# Editing a nanobody against the phosphatase SixA, one round at a time

The target is SixA from Acidobacteriota, a phosphohistidine phosphatase: an enzyme that removes phosphate from histidine side chains. The binder is a nanobody, a single antibody domain that makes contact mainly through three loops, CDR1, CDR2 and CDR3. Both chains are numbered sequentially from their first residue.

Target sequence: MILYFLRHASAGQRRLNQSSDDKRPLDKEGIEQCRYVGRFLNTMDAHVDLILSSPLKRATQTAAMVGNEIAYELQIETTPVLHPSSQYERFRDLIYKIRELESVMVVGHNPNLSEFISLMVTNGLNDDVIEMKKGSVARVEVGAKRSVLNWIVTPRLIKSVYASMQVSSQPNISRK

Starting nanobody: EVQLVESGGGLVQAGGSLRLSCVASGITSISLYMAWYRQPPGNERDWVATIVVEYASYADSVKGRFTVSRDNAKNTLYLQMNSLEPEDTATYYCWDKKRKIWGQGTLVTVSS

Predicted structure:
């Protein structure tokens, strides 16, 4: 199974009221981050059978925007397993339940996503080897005996690569 | 040998209901990713509904009228079809994405 981890994109400052903070949407930077990550995944021909999200607004909005860029046709489903208060054991059990699926994307929060990837690729031995930035995506190949982190990319990295490519394609009047 | 067999098709008047079944044999459980497709007479096969785990999605033309469900104990996928219209006339197929196999199809005819 291929498992994509997506940390929700930028959503501004934390609100003091819990109910209001749960509904905090993506900001302008977060929307741009989703566009870059979605284009990257589409370029990589990423296919996803199921997207599961934290129920928090910033996560569901990230999931919907990235899902749209990769032509995901199903509804975005939420689970408390991806809520910030959840634990690795619940996440491990969820992945085991759906392990026959070819590809799944999970959209969530730090520190949980960083810890979950770390524990998964170290067979539960270390929760602090991987760090997810906002809007970052990681690809993990989940196996029966071990899981392997294939790659992790940030929106900043993707933006930098695309900016470099656009400069090389600009019209110029210079001689070779 | 894994086989999918659809049943429950037939002739029904417009506004009526049918429940289609898709039974899997040769396996202990149907796949988590199952779908229904239909082929109207003289047309291409069209997507109708998908179920992934417990999460269902529907084509716009059937949303609110059709319901997909699964019974893992019986190795069976269901399609409940309500408020049938003549445009729903087709051969209905179930599909297992993991195994990449189709059923044989069951004919639904909706008369006006």
């Amino acid at each position: 199974m291929i498992l994509y981890f997506l940390r929700h994109a930028s959503a501004g400052q934390r609100r003091l009221n819990q109910s209001s903070d749960d509904k905090r949407p993506l900001d302008k930077e977060g929307i741009e981050q989703c566009r870059y990550v979605g284009r990257f995944l589409n370029t990589m021909d990423a296919h996803v059978d199921l997207i599961l999200s934290s129920p928090l607004k910033r996560a569901t909005q990230t999931a919907a925007m990235v899902g749209n860029e990769i032509a995901y046709e199903l509804q975005i489903e939420t689970t408390p397993v991806l809520h910030p208060s959840s634990q690795y054991e619940r996440f491990r059990d969820l992945i085991y339940k759906i392990r026959e699926l070819e590809s799944v994307m999970v959209v969530g929060h730090n520190p949980n996503l960083s810890e979950f990837i770390s524990l998964m690729v170290t067979n539960g031995l270390n929760d602090d080897v991987i760090e997810m930035k906002k809007g970052s995506v990681a690809r993990v190949e989940v196996g029966a005996k071990r899981s392997v982190l294939n790659w992790i990319v940030t929106p900043r990295l993707i933006k930098s690569v695309y900016a470099s490519m656009q400069v090389s394609s600009q019209p110029n009047i210079s001689r070779k | 040998e894994v086989q999918l067999v659809e049943s429950g098709g037939g002739l029904v008047q417009a506004g009526g209901s049918l429940r289609l079944s898709c039974v899997a044999s040769g396996i202990t459980s149907i796949s988590l990713y199952m779908a229904w497709y239909r082929q109207p007479p003289g047309n291409e096969r069209d997507w109708v509904a998908t179920i992934v785990v417990e999460y269902a999605s529907y084509a716009d033309s059937v949303k609110g009228r059709f319901t997909v469900s699964r019974d893992n104990a019986k190795n069976t996928l269901y399609l409940q079809m309500n408020s049938l219209e003549p445009e729903d006339t087709a051969t209905y197929y179930c599909w297992d994405k993991k195994r990449k196999i189709w059923g044989q199809g069951t004919l639904v005819t909706v008369s006006s």

All the structures here are models, and whether each edit helps or hurts binding was computed, not confirmed by measurement.

The starting design sits on a patch that is part greasy, part charged. In CDR1, L32 rests against the target's I98, E100 and L101, and its backbone hydrogen-bonds to E100, while Y33 lies on D49. In CDR2, T50 and S57 touch the target's L74, V52 reaches L50, L74 and L101, and Y55 covers L50, L52 and E77. Charge pairs frame the patch: binder E54 with target K97, and binder K97 with target D49. Binder K98 lies along target E100.

Each round edits the current lead, and an edit is carried forward only if the predicted affinity rises.

## 1. V53L/S57H

Two CDR2 edits, V53L and S57H, go in together, and predicted affinity rises. V53 only grazes the target, whereas L53 settles against K97 and I98. S57 touches L74; H57 keeps that contact, adds Q75, and its side chain hydrogen-bonds to the Q75 backbone. The larger side chains probably fill more of the surface, though the pair can't be separated here. Both become part of the current lead.

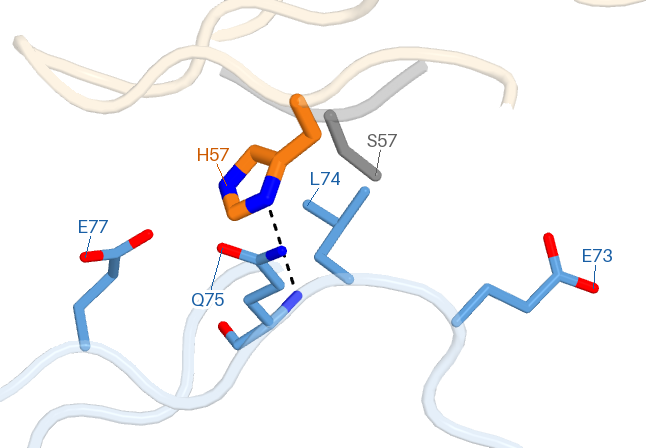
S57H in close-up, with the old side chain in gray, the new one in orange and the target's E73, L74, Q75 and E77 in blue. Each close-up shows one of several predicted models, with close polar atoms joined by dashes; the text goes by what most predictions agree on, which may be fewer bonds.

## 2. S31R/L53V/A56L

This round combines S31R in CDR1 with L53V and A56L in CDR2. Predicted affinity stays about level, so the current lead is unchanged. V53 keeps I98 but gives up L53's contact with the target's K97. Neither R31 nor L56 finds a steady partner on the target, and neither did the residues they replace. With so little changed at the interface, a flat result is unsurprising.

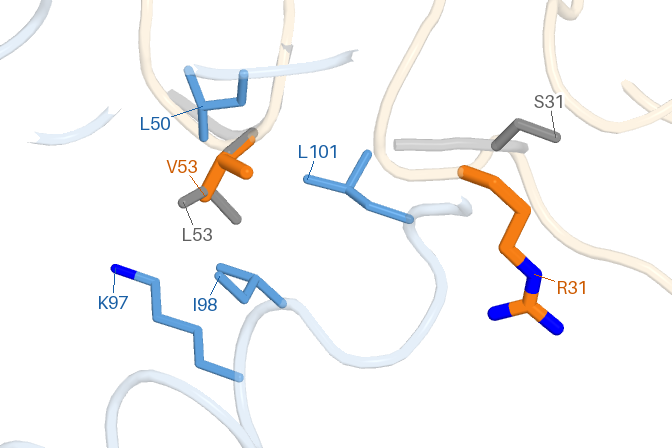
L53V and S31R, with the target's L50, K97, I98 and L101.

## 3. L32I/Y33R/Y55S

L32I and Y33R change CDR1, and Y55S changes CDR2. Predicted affinity falls sharply, and the current lead stands. Before the edits, L32 covers I98, E100 and L101, Y33 lies on D49 and L74, and Y55 covers L50, L52 and E77. The model finds no reliable placement for the variant, so its new contacts can't be read. Losing two aromatic rings from a greasy surface is a likely contributor, but the three edits share the blame.

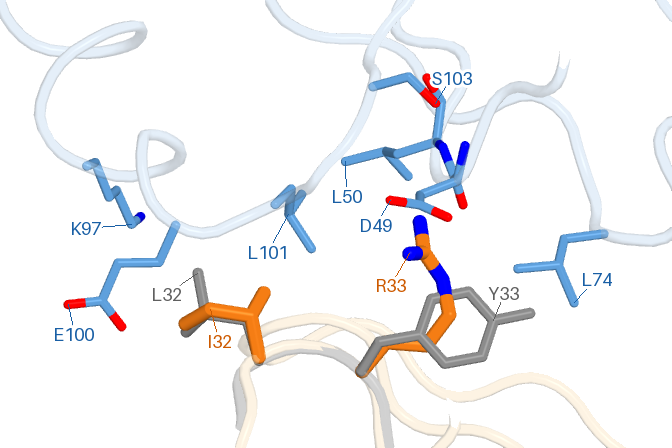
L32I and Y33R laid onto the earlier design's pose, near the target's D49, L50, L74, K97, E100, L101 and S103.

## 4. T50V/L53V/Y55F

All three edits are in CDR2: T50V, L53V and Y55F. Together they raise predicted affinity, and all are carried forward. V50 still touches L74, and F55 still covers L50, L52 and E77, so each keeps its predecessor's contacts without the hydroxyl. V53 again gives up the target's K97 but holds I98. L32's backbone hydrogen bond to E100, absent since the first round, returns. Shedding polar groups beside leucines may be what helps, though no single edit can claim the gain.

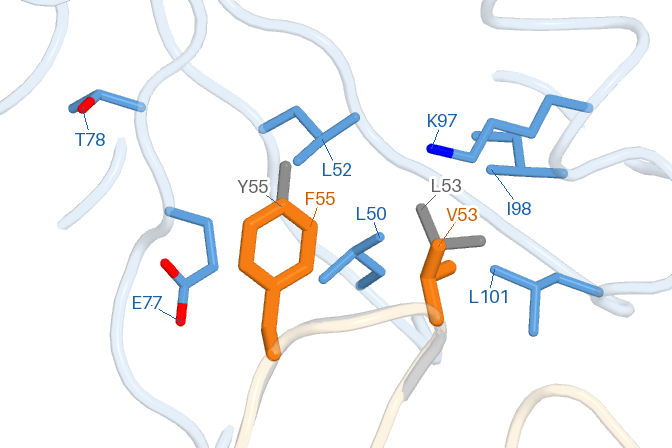
Y55F and L53V, with the target's L50, L52, E77, T78, K97, I98 and L101.

## 5. L32F/F55Y

L32F enlarges a CDR1 side chain, while F55Y restores the tyrosine in CDR2. Predicted affinity drops a long way, and neither edit is kept. Y55 covers the same L50, L52 and E77 as F55. F32 keeps I98 and the backbone hydrogen bond to E100 but loses L101. The bulkier, flat ring may fit this spot less well than leucine, but the visible loss is small for so large a fall.

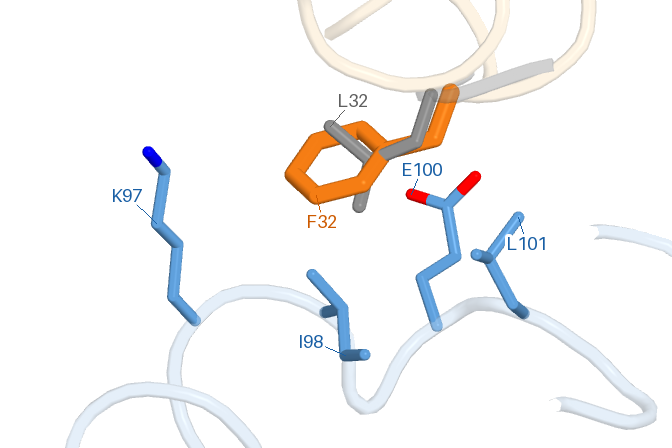
L32F beside the target's K97, I98, E100 and L101.

## 6. S31K/V50M

S31K adds a positive charge in CDR1, and V50M puts a longer side chain in CDR2. The result is a large fall in predicted affinity, so S31 and V50 stay. In the current lead, S31 just brushes E100 and V50 rests on L74. The variant has no dependable modelled placement, so the contacts don't explain the fall. A lysine near acidic E100 looks reasonable on charge alone, which shows how little that argument guarantees.

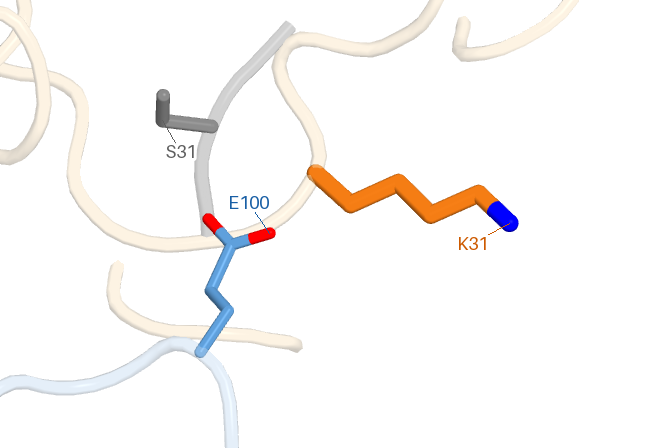
S31K laid onto the earlier design's pose, near the target's E100.

## 7. L32Y

A single edit, L32Y, tests position 32 alone. Predicted affinity falls heavily, and L32 remains. Yet Y32 still touches I98, E100 and L101 and keeps the backbone hydrogen bond to E100, while binder K98 even gains a salt bridge with E100. The contacts don't account for the loss. The edit does show that, in this lead, the change from leucine to tyrosine is costly by itself.

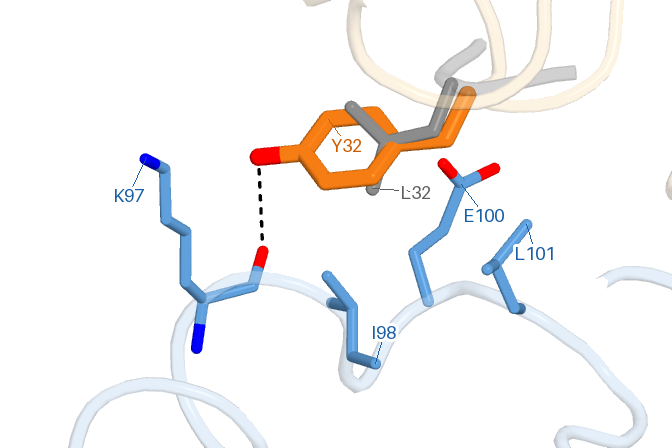
L32Y beside the target's K97, I98, E100 and L101.

## 8. L32F/E54Q

L32F returns, now with E54Q in CDR2. Again predicted affinity falls far, and the current lead holds. F32 keeps every contact L32 had. The clear change is at 54: E54 forms a salt bridge with the target's K97, while neutral Q54 only skims it. Losing that charge pair probably hurts, but the phenylalanine may be costly too.

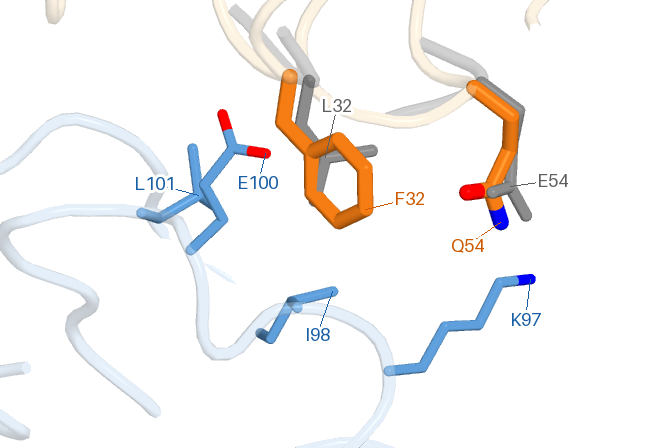
L32F and E54Q, with the target's K97, I98, E100 and L101.

## 9. V53W/H57A

In CDR2, V53W adds a large ring and H57A removes one. Predicted affinity falls, and both edits are dropped. W53 gains L94 and K97 on the target while keeping I98. A57 barely meets L74, whereas H57 also reached Q75 and E77 and hydrogen-bonded to both, using the backbone of Q75. The salt bridge between E54 and the target's K97 disappears as well. The added greasy contact probably doesn't repay those polar losses.

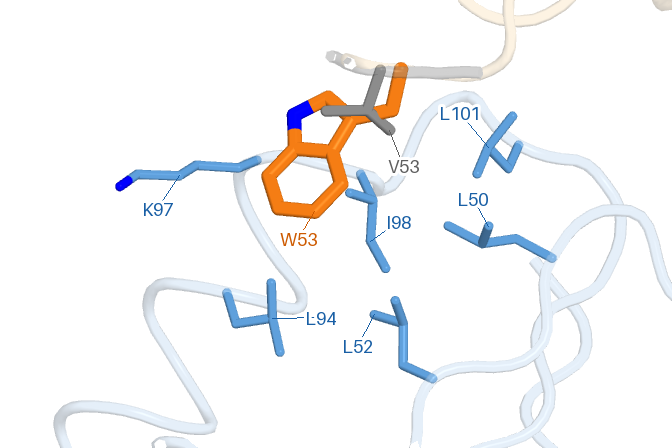
V53W among the target's L50, L52, L94, K97, I98 and L101.

## 10. A56L

A56L is tried alone in CDR2. Predicted affinity rises, and L56 joins the current lead. Neither A56 nor L56 has a steady contact with the target. Elsewhere, binder K97 now lies against D49, while L32 loses L101. These small shifts don't explain the gain. Still, no other edit shares the credit.

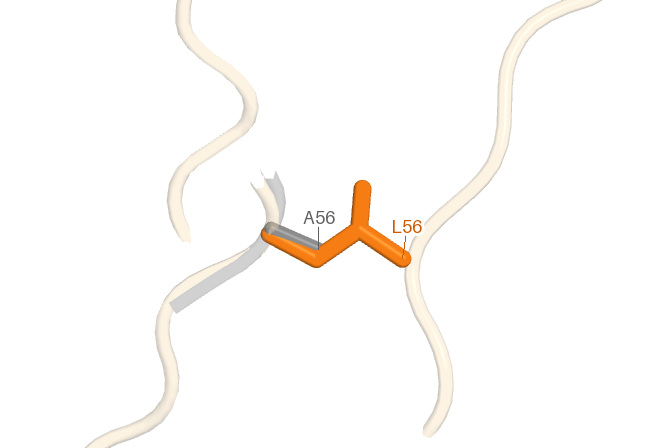
A56L, with no target residue close enough to be drawn.

## 11. Y33D

Y33D replaces a CDR1 aromatic with an acid, and predicted affinity falls steeply. Y33 stays. Its ring rests on D49 and L74; D33 instead places a negative charge near the negative charge of D49. L32 also loses I98, and binder K97 loses its packing against D49. Repulsion between the two acids, along with the lost ring, is the likely reason.

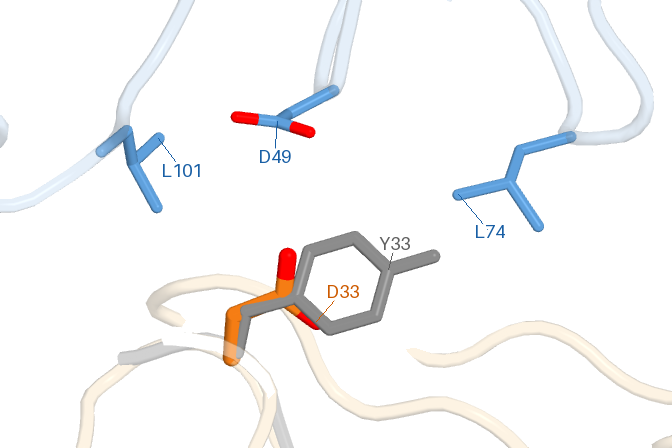
Y33D near the target's D49, L74 and L101.

## 12. L32F/Y33W

Two neighbouring CDR1 residues change together, L32F and Y33W. Predicted affinity again falls by a large margin, so neither is kept. W33 does well on paper: it keeps D49 and L74 and adds a side-chain hydrogen bond to the D49 backbone. F32, however, keeps only E100, losing I98 and the backbone hydrogen bond. Binder K100 also loses its salt bridge with E102. The trouble seems to lie around F32 more than W33, though the pair isn't separated.

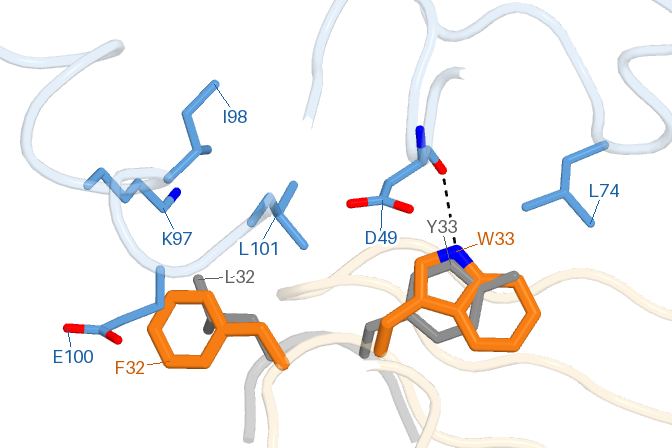
L32F and Y33W, with the target's D49, L74, K97, I98, E100 and L101.

## 13. S31N/L32Y

S31N accompanies a second try of L32Y. Predicted affinity falls far, leaving the current lead in place. Y32 touches only E100, without I98 or the backbone hydrogen bond, and N31 has no steady contact. Binder K97 gains a hydrogen bond to H47, but K100 loses its salt bridge with E102. Tyrosine's polar hydroxyl may sit poorly in this partly greasy spot.

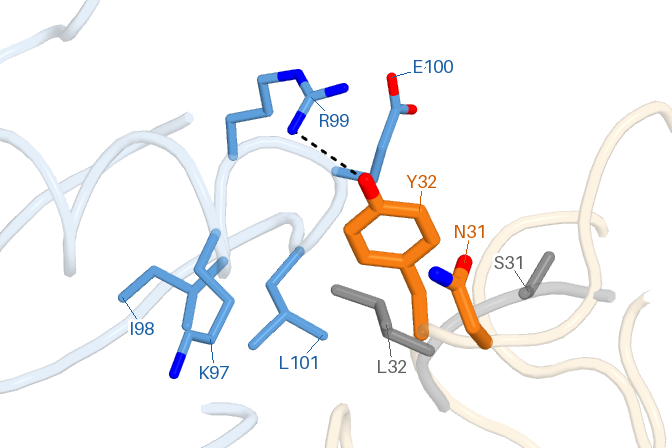
L32Y and S31N, with the target's K97, I98, R99, E100 and L101.

## 14. S31N/L32N/K98H

CDR1 takes S31N and L32N, and CDR3 takes K98H. The outcome is another large drop in predicted affinity, and none of the three is kept. N32 hydrogen-bonds to E100 but no longer covers I98. K98 lies along E100, while H98 hardly reaches E102. Swapping a greasy side chain for a polar one beside I98 is a plausible cost, shared with the other edits.

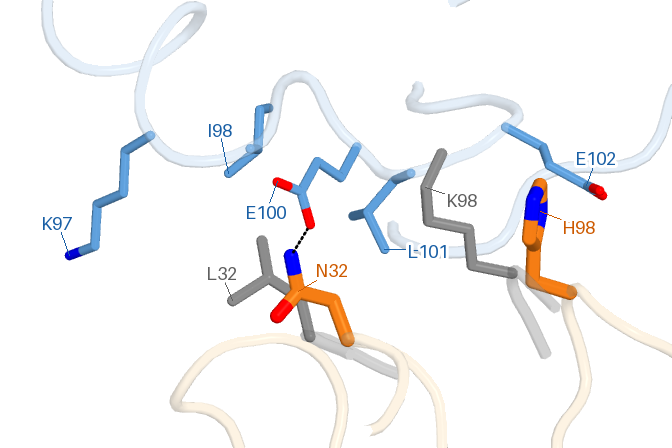
L32N and K98H, with the target's K97, I98, E100, L101 and E102.

## 15. S31N

Now S31N stands alone. Predicted affinity falls, though less severely than in the two rounds before, and S31 is retained. S31 only grazes E100, and N31 loses even that. L32 gains L101 but gives up its backbone hydrogen bond to E100, and binder K97 no longer lies against D49. The larger side chain may disturb its neighbours, which would make this position matter more than its own contacts suggest.

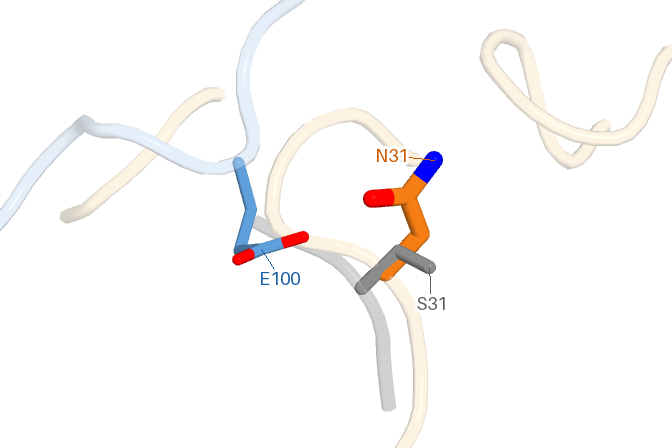
S31N near the target's E100.

## 16. S31D/Y33G/K97R

S31D and Y33G alter CDR1, and K97R swaps one positive residue for another in CDR3. Predicted affinity falls greatly, and all three are rejected. In the current lead, Y33 covers D49 and L74, and binder K97 forms salt bridges with D49 and E102. The variant can't be placed with confidence, so its contacts are unknown. Losing the Y33 ring probably hurts, but K97R can't be judged from this mixture.

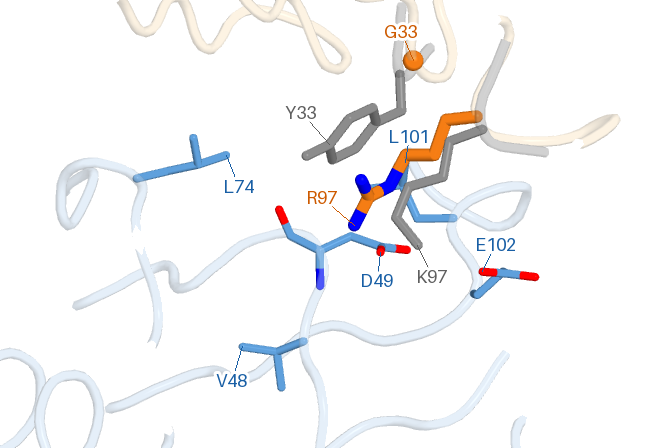
K97R and Y33G laid onto the earlier design's pose, near the target's V48, D49, L74, L101 and E102.

## The final design

The best design is the lead from round 10. It differs from the start by T50V, Y55F, A56L and S57H; position 53 is back to its original valine. Its predicted affinity is far above the starting design's, and its modelled interface is confident.

Final nanobody: EVQLVESGGGLVQAGGSLRLSCVASGITSISLYMAWYRQPPGNERDWVAVIVVEFLHYADSVKGRFTVSRDNAKNTLYLQMNSLEPEDTATYYCWDKKRKIWGQGTLVTVSS

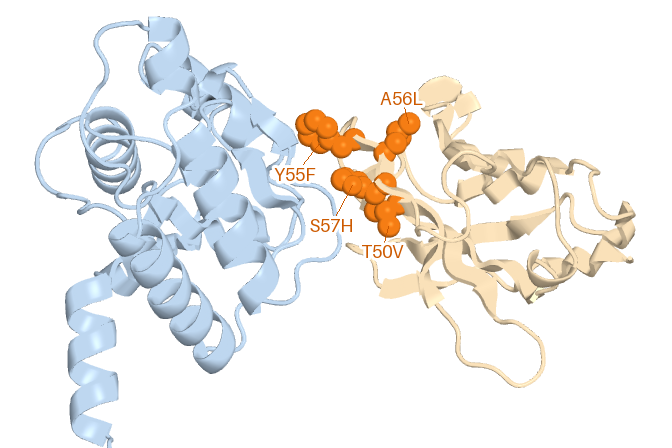
The whole final complex, with the target in pale blue, the binder in pale orange and the side chains that differ from the start as orange spheres.

## What this target wants from a binder

The predictions favor leucine at 32, against the target's I98 and E100. Tyrosine fails there alone; isoleucine, phenylalanine and asparagine fail only in company. Next door, they favor an aromatic at 33, over D49 and L74. Aspartate is the clear thing to avoid, and tryptophan remains unsettled. Small S31 is best left alone: asparagine lowers predicted affinity by itself.

In CDR2, greasy side chains suit the leucine-lined surface: V50 on L74, and F55 over L50, L52 and E77. Their gains came as a set. V53 is a modest contact with I98, and tryptophan there, tried with H57A, didn't help. H57 offers both contact and hydrogen bonding near Q75, though its benefit was never isolated. L56 helps by itself for reasons the contacts don't show.

Charge should be matched. E54 faces the target's K97, while the binder's K97, K98 and K100 face D49, E100 and E102. Avoid placing an acid beside D49, and be wary of neutralizing E54, though that edit was tested only alongside L32F. Above all, a new contact is no guarantee: several edits kept or gained contacts and still lost predicted affinity.